Editing a nanobody against an NlpC/P60 domain protein

Target, an NlpC/P60 domain-containing protein from Alphaproteobacteria: MRALDDVHIANAARRWLGTPYRHQASCLGHGADCLGVIRGVWREVVGEEPQALPPYAPGWARGGDAGALGEAAARWLERETGPQDPPPPGRVLLFRLARQGPITHCGIMVEGGGFVHAYQNRAVTLSRFGRYWQARLAGVFRFPLTEG

Starting nanobody: QVQLVESGGGSVQAGGSLRLSCAASGKTSSINLMGWFRQAPGKEREGVAALATRSGETYYADSVKGRFTVSLDNAKNTVYLQMNSLKPEDTALYYCAARAALPDTPERKRSRLYWGQGTQVTVSA

Backbone model:
């Protein structure tokens, strides 16, 4: 069962490839930021987005609301513990882009050792989960998909 | 709640065909993924085929690609599994499953998995 959910999530994430970058957007093919991709996949595999999430604070990437991404993940996603090298497909990855800095970036693992993300005014792209990104990994999470 | 009822199982000789149906009822508009799983005696349950209801994308296990086709009739909320060129290895209890976006509590959003009771498929040599 988990393998099918992982494939569903990964394919949902792949459909965002090429979506132009737009801050705070989550509109397939028209605009997304890194969180916007996660939100789009959430709408497909979980359901309605949580209404309680605050808007992105101005300058969240500049340290204004440095914990917001990590706090949202901890509240709405399920943290995975233990060694994951590499994380399985379908996992949400959180990153610290600066050493000892805040969590400001995220993406979704897909098959083949890569992940889908939108980074700083670039369209949604697939990147290899190599040493650069592994060194910046701050957390691994699952979507809340219960067995019923 | 979502309820799933399978039909169409039976016995067939190798090389034959069967068509399974799974009718969904209840809050069917919340279904995001429908699919088929199977479990042979003494083996783990495995995914066979699935269809993402929003995109129409289909997924197949490698062992059934080219032989099985999953499809959806939205008007009837029914997913089908057309099984062609059946092999004795396809003998199993076949389950319909649906992933539905239903909250567990007012303050949480979750997606739940619903199962049918299963329909037996037996393929003789």
């Amino acid at each position: 069962m988990r393998a099918l959910d992982d494939v569903h999530i990964a394919n949902a994430a792949r459909r965002w490839l090429g979506t132009p970058y737009r801050h705070q957007a989550s509109c397939l093919g028209h605009g997304a930021d890194c969180l916007g991709v996660i939100r789009g996949v959430w709408r497909e595999v979980v359901g309605e987005e949580p209404q309680a999430l605050p808007p992105y604070a101005p300058g969240w990437a500049r340290g204004g609301d440095a914990g917001a991404l990590g706090e949202a993940a901890a509240r709405w996603l399920e943290r995975e513990t233990g060694p994951q090298d590499p994380p399985p497909p379908g996992r949400v990855l959180l990153f610290r882009l600066a050493r000892q800095g805040p969590i400001t970036h995220c993406g979704i693992m897909v098959e083949g050792g890569g992940f889908v993300h939108a980074y700083q005014n670039r369209a949604v792209t697939l990147s290899r989960f190599g040493r650069y990104w592994q060194a910046r990994l701050a957390g691994v999470f699952r979507f809340p998909l219960t067995e019923g | 709640q979502v309820q799933l009822v399978e039909s169409g199982g039976g016995s067939v000789q190798a090389g034959g065909s069967l068509r399974l149906s799974c009718a969904a009822s209840g809050k069917t508009s919340s279904i995001n993924l429908m699919g088929w799983f199977r479990q042979a005696p003494g083996k783990e349950r495995e995914g066979v085929a699935a269809l993402a209801t929003r995109s129409g994308e289909t997924y197949y296990a490698d062992s059934v690609k080219g032989r099985f086709t999953v499809s959806l009739d939205n008007a009837k909320n029914t997913v089908y599994l057309q099984m062609n060129s059946l092999k004795p290895e396809d003998t199993a209890l076949y389950y319909c499953a649906a992933r539905a976006a239903l909250p567990d509590t007012p303050e949480r959003k979750r997606s739940r998995l619903y199962w049918g009771q299963g329909t037996q498929v037996t393929v003789s040599a």

The site comprised the target's N-terminal stretch from M1 to R15, a helix ending around W42 to V46, and the C-terminal loop from P144 onward. Binder L33, F37, A50 and Y59 gathered around target L4, binder N32 and R54 met target E44, and CDR3 lay against the C-terminal loop. Salt bridges included binder E57 with target R15 and binder R99 with target D5. Residues were numbered sequentially along each chain, without an antibody scheme.

Each mutant was made from, and compared with, the best nanobody so far, called the reference. All structures and binding effects were computed, and only experiments could confirm them.

1. R99→W was predicted to bind far more weakly than the starting nanobody. This CDR3 arginine had formed a salt bridge with target D5, rested against target L145 and hydrogen-bonded to the backbone of target T146. The mutant could not be placed reliably, so its contacts were unknown, but tryptophan had no charge with which to replace the salt bridge.

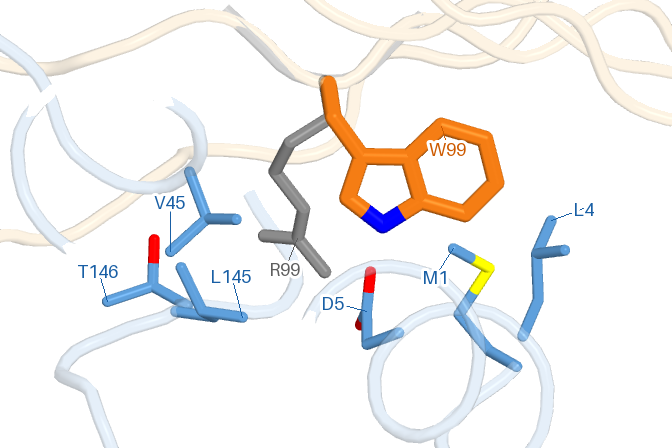
R99→W laid onto the earlier pose near target D5, L145 and T146, with the old side chain gray, the new one orange and target residues blue. Here and below, any dashes link polar atoms that lie close in one sampled model; a bond that most other predictions lack is treated as absent in the text.

2. N32→R came out ahead in the prediction and became the reference. In CDR1, asparagine had touched target E44 and hydrogen-bonded to its backbone. Arginine did the same while also bonding to the backbone of target R43 and contacting target V45. A long, positive side chain plausibly suited the carbonyls exposed at this helix end. Elsewhere, binder A52 met target H8, while CDR3 gave up contacts with target W42, V46 and P144.

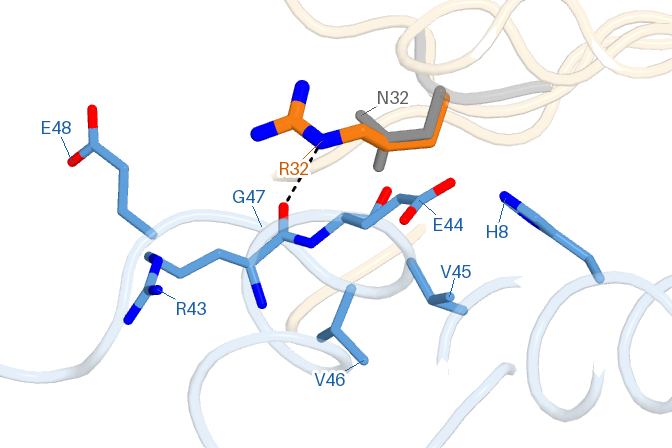
N32→R beside target R43, E44 and V45.

3. With R99→D, the nanobody scored far below the reference, and no dependable binding pose emerged. Aspartate put a short, negative side chain where arginine had paired with target D5 and reached the target's C-terminal loop, so an attraction probably became a repulsion.

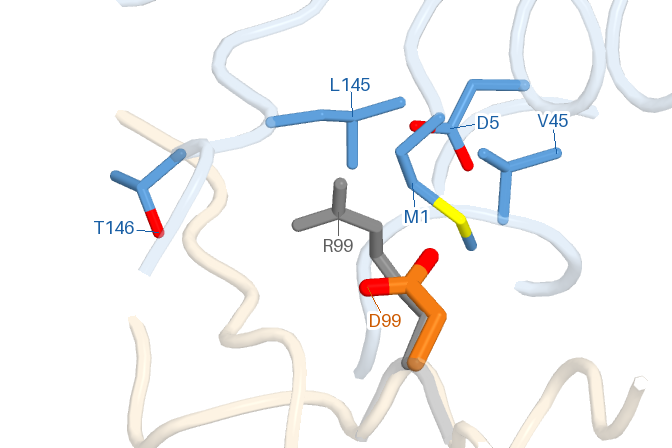
R99→D overlaid on the earlier pose, with target D5, L145 and T146.

4. G35→P was predicted to improve binding and was carried forward. The CDR1 glycine had made no consistent contact, whereas proline sat against target M1 and L4. Its compact, nonpolar ring likely filled space beside these hydrophobic residues. Binder S111 gained a backbone hydrogen bond with target T146 and binder R112 reached target G148, although binder F37 left target L4 and binder R32 lost its bond to target E44.

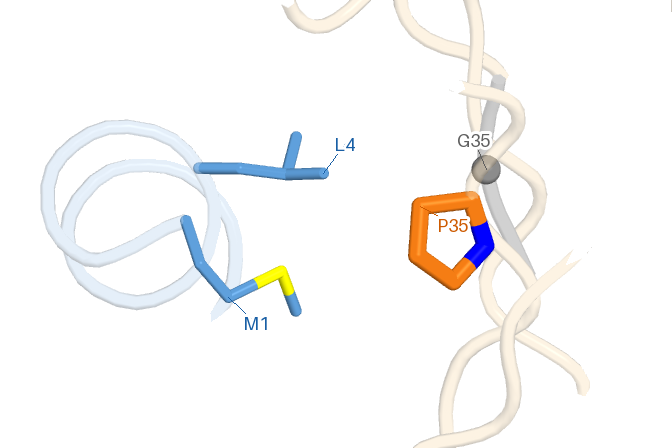
G35→P next to target M1 and L4.

5. R32→P fell behind the reference in the prediction. Proline still touched target V45, but arginine's contact with target E44 and its hydrogen bond to the backbone of target R43 disappeared. Proline's inability to donate a hydrogen bond offered a likely explanation, and a salt bridge gained between binder R110 and target E78 did not make up the difference.

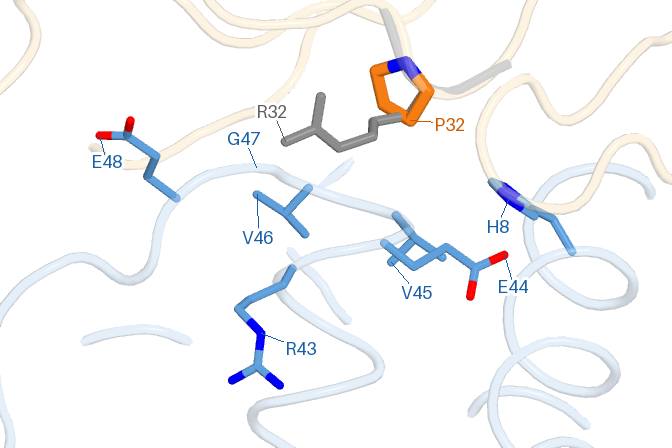
R32→P with target residues R43 to E48.

6. R54→K/E107→L scored about level with the reference and was not kept. In CDR2, lysine leaned on target E44 as arginine had, preserving a positive charge near the acid. In CDR3, glutamate had only grazed target R75 and W76, while leucine settled against that tryptophan. The added hydrophobic contact brought no evident net gain, though neither edit was tested alone.

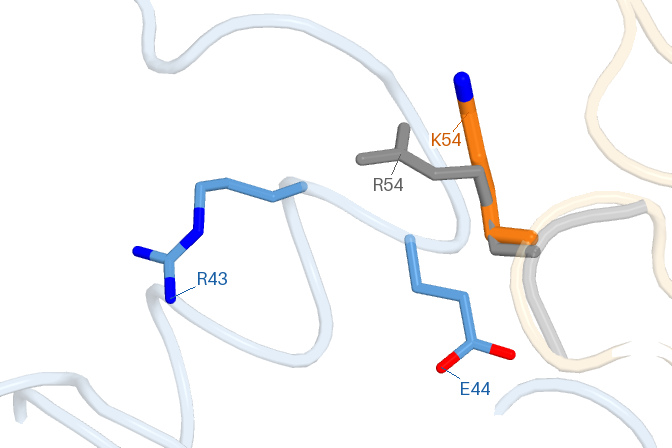
R54→K beside target R43 and E44.

7. R99→E/A101→R was predicted to impair binding severely, and the model found no trustworthy pose. Glutamate reversed the charge facing target D5, while the new arginine crowded a CDR3 position where alanine had just brushed target V46 and G47. The earlier mutants suggested that losing binder R99 was enough to explain the drop, but the effect of A101→R could not be separated.

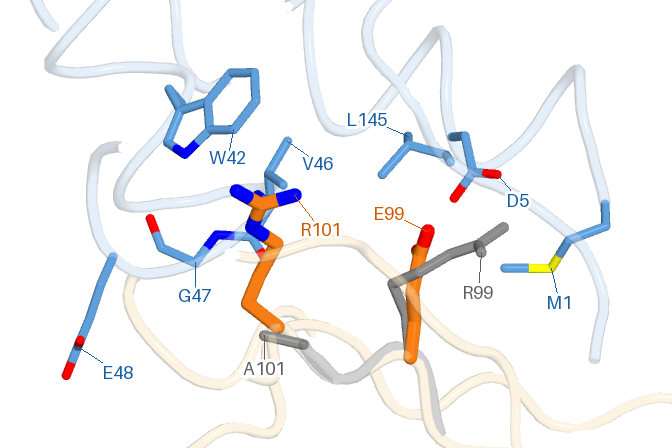
R99→E/A101→R laid onto the earlier pose, with target D5, V46, G47 and L145.

8. R32→N, a return to the starting residue, scored below the reference. Asparagine kept contact with target E44 and V45 but lacked the hydrogen bond to the backbone of target R43. Arginine's predicted advantage thus held with binder P35 present, perhaps because of its reach and charge.

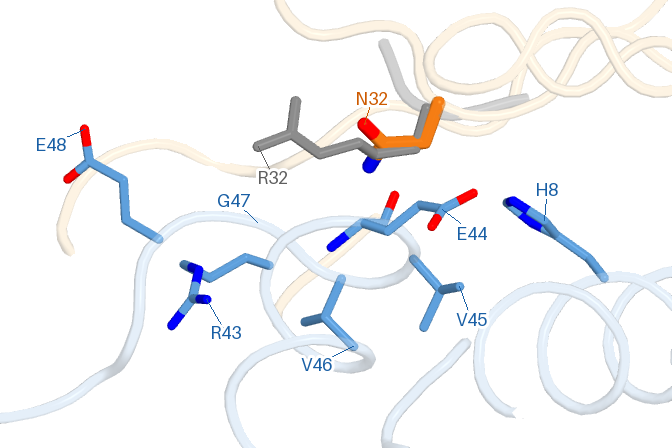
R32→N near target R43, E44 and V45.

9. R32→D came out far behind in the prediction. No reliable pose was available for comparing contacts. Aspartate's side chain could not donate the hydrogen bond that arginine had made to target R43, and its negative charge was probably unwelcome near target E44 and the helix-end carbonyls.

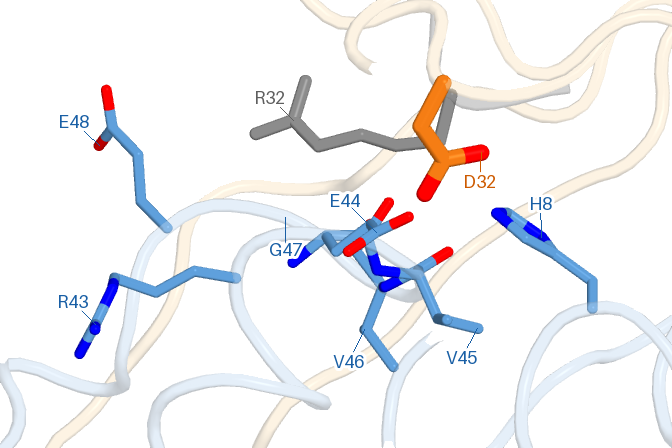
R32→D superimposed on the earlier pose, alongside target R43 to E48.

10. R108→L left predicted binding essentially unchanged, and the reference stood. The CDR3 arginine had hydrogen-bonded to the backbone of target A74, whereas leucine found no lasting partner. Meanwhile, binder R32 reached target G47 and binder R110 paired with target E78. Either the lost bond mattered little or these gains offset it.

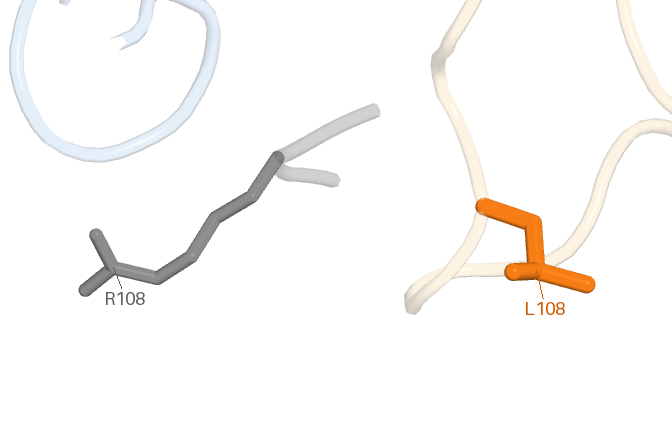
R108→L with the old binder laid onto the new pose and no target residue close enough to draw.

11. Y59→Q/R110→W was predicted to bind more tightly, and both edits entered the reference. In CDR2, glutamine retained tyrosine's contacts with target L4 and V7 and added a hydrogen bond to that leucine's backbone. In CDR3, arginine had rested on target P144, while tryptophan spread across target W42, V46, P50 and P144, a nonpolar patch that seemed well suited to a broad aromatic ring. Other contacts shifted too: binder R32 recovered its bond to target E44, and binder S111 lost a backbone bond with target T146. Either edit, or both, could have produced the gain.

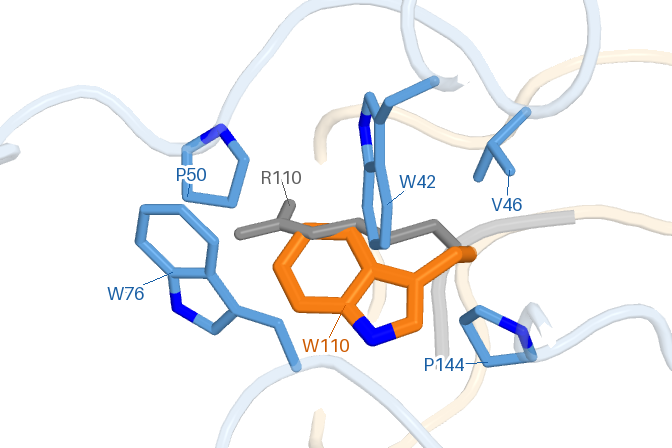
R110→W among target W42, V46, P50, W76 and P144.

12. R32→N/Q59→Y scored below the new reference. Asparagine hydrogen-bonded to the target backbone at V46 instead of R43 and E44. Tyrosine touched target V7, H8 and N11 but lost glutamine's hydrogen bond and packing with target L4. Since R32→N had already scored lower alone, this result did not establish whether glutamine was preferable at position 59.

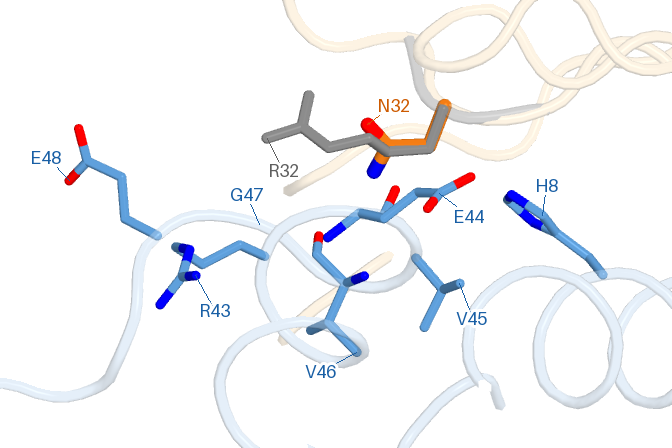
R32→N facing target R43, E44, V45 and V46.

13. For L33→W, the prediction was much weaker binding. Tryptophan contacted target L4 and H8, just as the CDR1 leucine had, so its own contacts did not explain the drop. Its bulk may have disturbed its neighbours: binder P35 lost target M1, and target E44 lost its hydrogen bond from binder R32 and its contact with binder R54, though it gained a bond from binder S55.

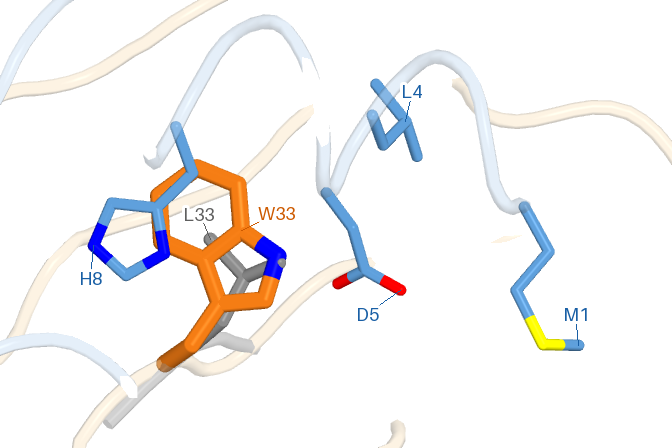
L33→W beside target M1, L4, D5 and H8.

14. L33→Y came out behind the reference in the prediction. Tyrosine preserved leucine's contacts with target L4 and H8, reached target M1 and hydrogen-bonded to the backbone of target L4. However, binder Q59 lost both its bond and its packing with that same residue, suggesting that the larger ring gained its contacts at a neighbour's expense.

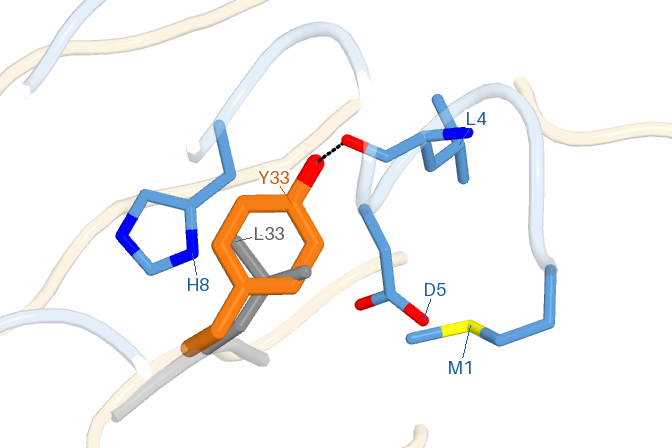
L33→Y with target M1, L4, D5 and H8.

15. L33→R scored far below the reference and yielded no credible pose. Leucine had fitted against target L4 and H8, and burying a long, charged side chain in that largely nonpolar spot was probably costly. Leucine was retained.

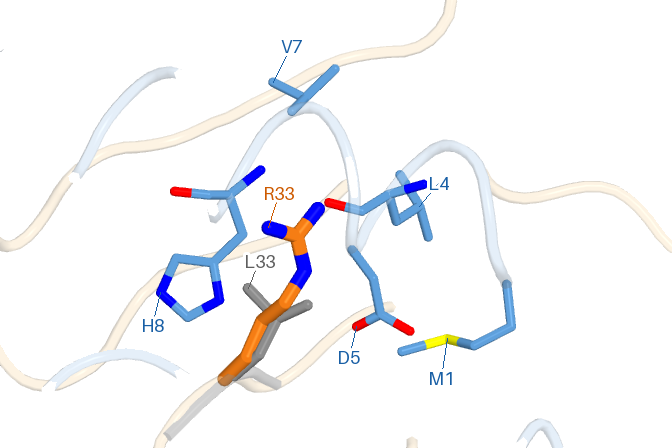
L33→R laid onto the earlier pose near target L4, D5, V7 and H8.

The best design overall was mutant 11, which carried N32→R/G35→P/Y59→Q/R110→W. It scored far above the starting nanobody, and its interface was predicted with confidence.

Final nanobody: QVQLVESGGGSVQAGGSLRLSCAASGKTSSIRLMPWFRQAPGKEREGVAALATRSGETQYADSVKGRFTVSLDNAKNTVYLQMNSLKPEDTALYYCAARAALPDTPERKWSRLYWGQGTQVTVSA

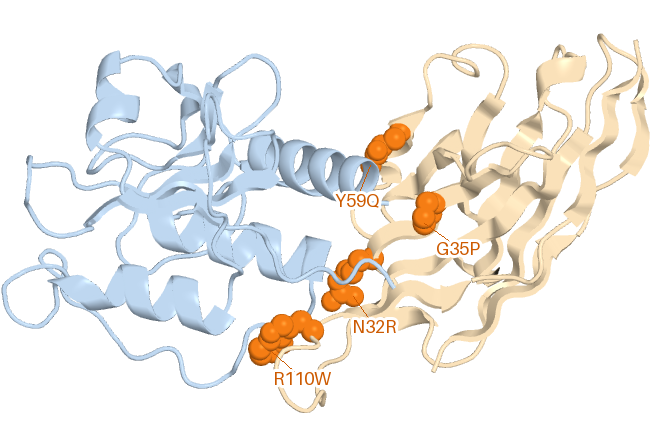
The whole final complex, with the target pale blue, the binder pale orange and side chains that differ from the start as orange spheres.

The predictions favored arginine at two binder positions: R99, to pair with target D5 and reach the C-terminal loop, and R32, to hydrogen-bond to the target backbone at R43 and E44. Every replacement tried for these arginines scored lower, and all mutants with an acid at either position scored far lower.

Around target M1, L4 and H8, the predictions favored closely fitting nonpolar side chains, with binder L33 and P35 alongside framework F37. They also favored binder Q59 and W110 as a pair, supplying a hydrogen-bond donor for the backbone of target L4 and a large aromatic for the patch at target W42, V46, P50 and P144. The edits tried at binder positions 54, 107 and 108 made little difference. The changes to avoid, by these predictions, were removing R32 or R99 and putting an aromatic or an arginine at binder position 33, where even added contacts came with weaker predicted binding.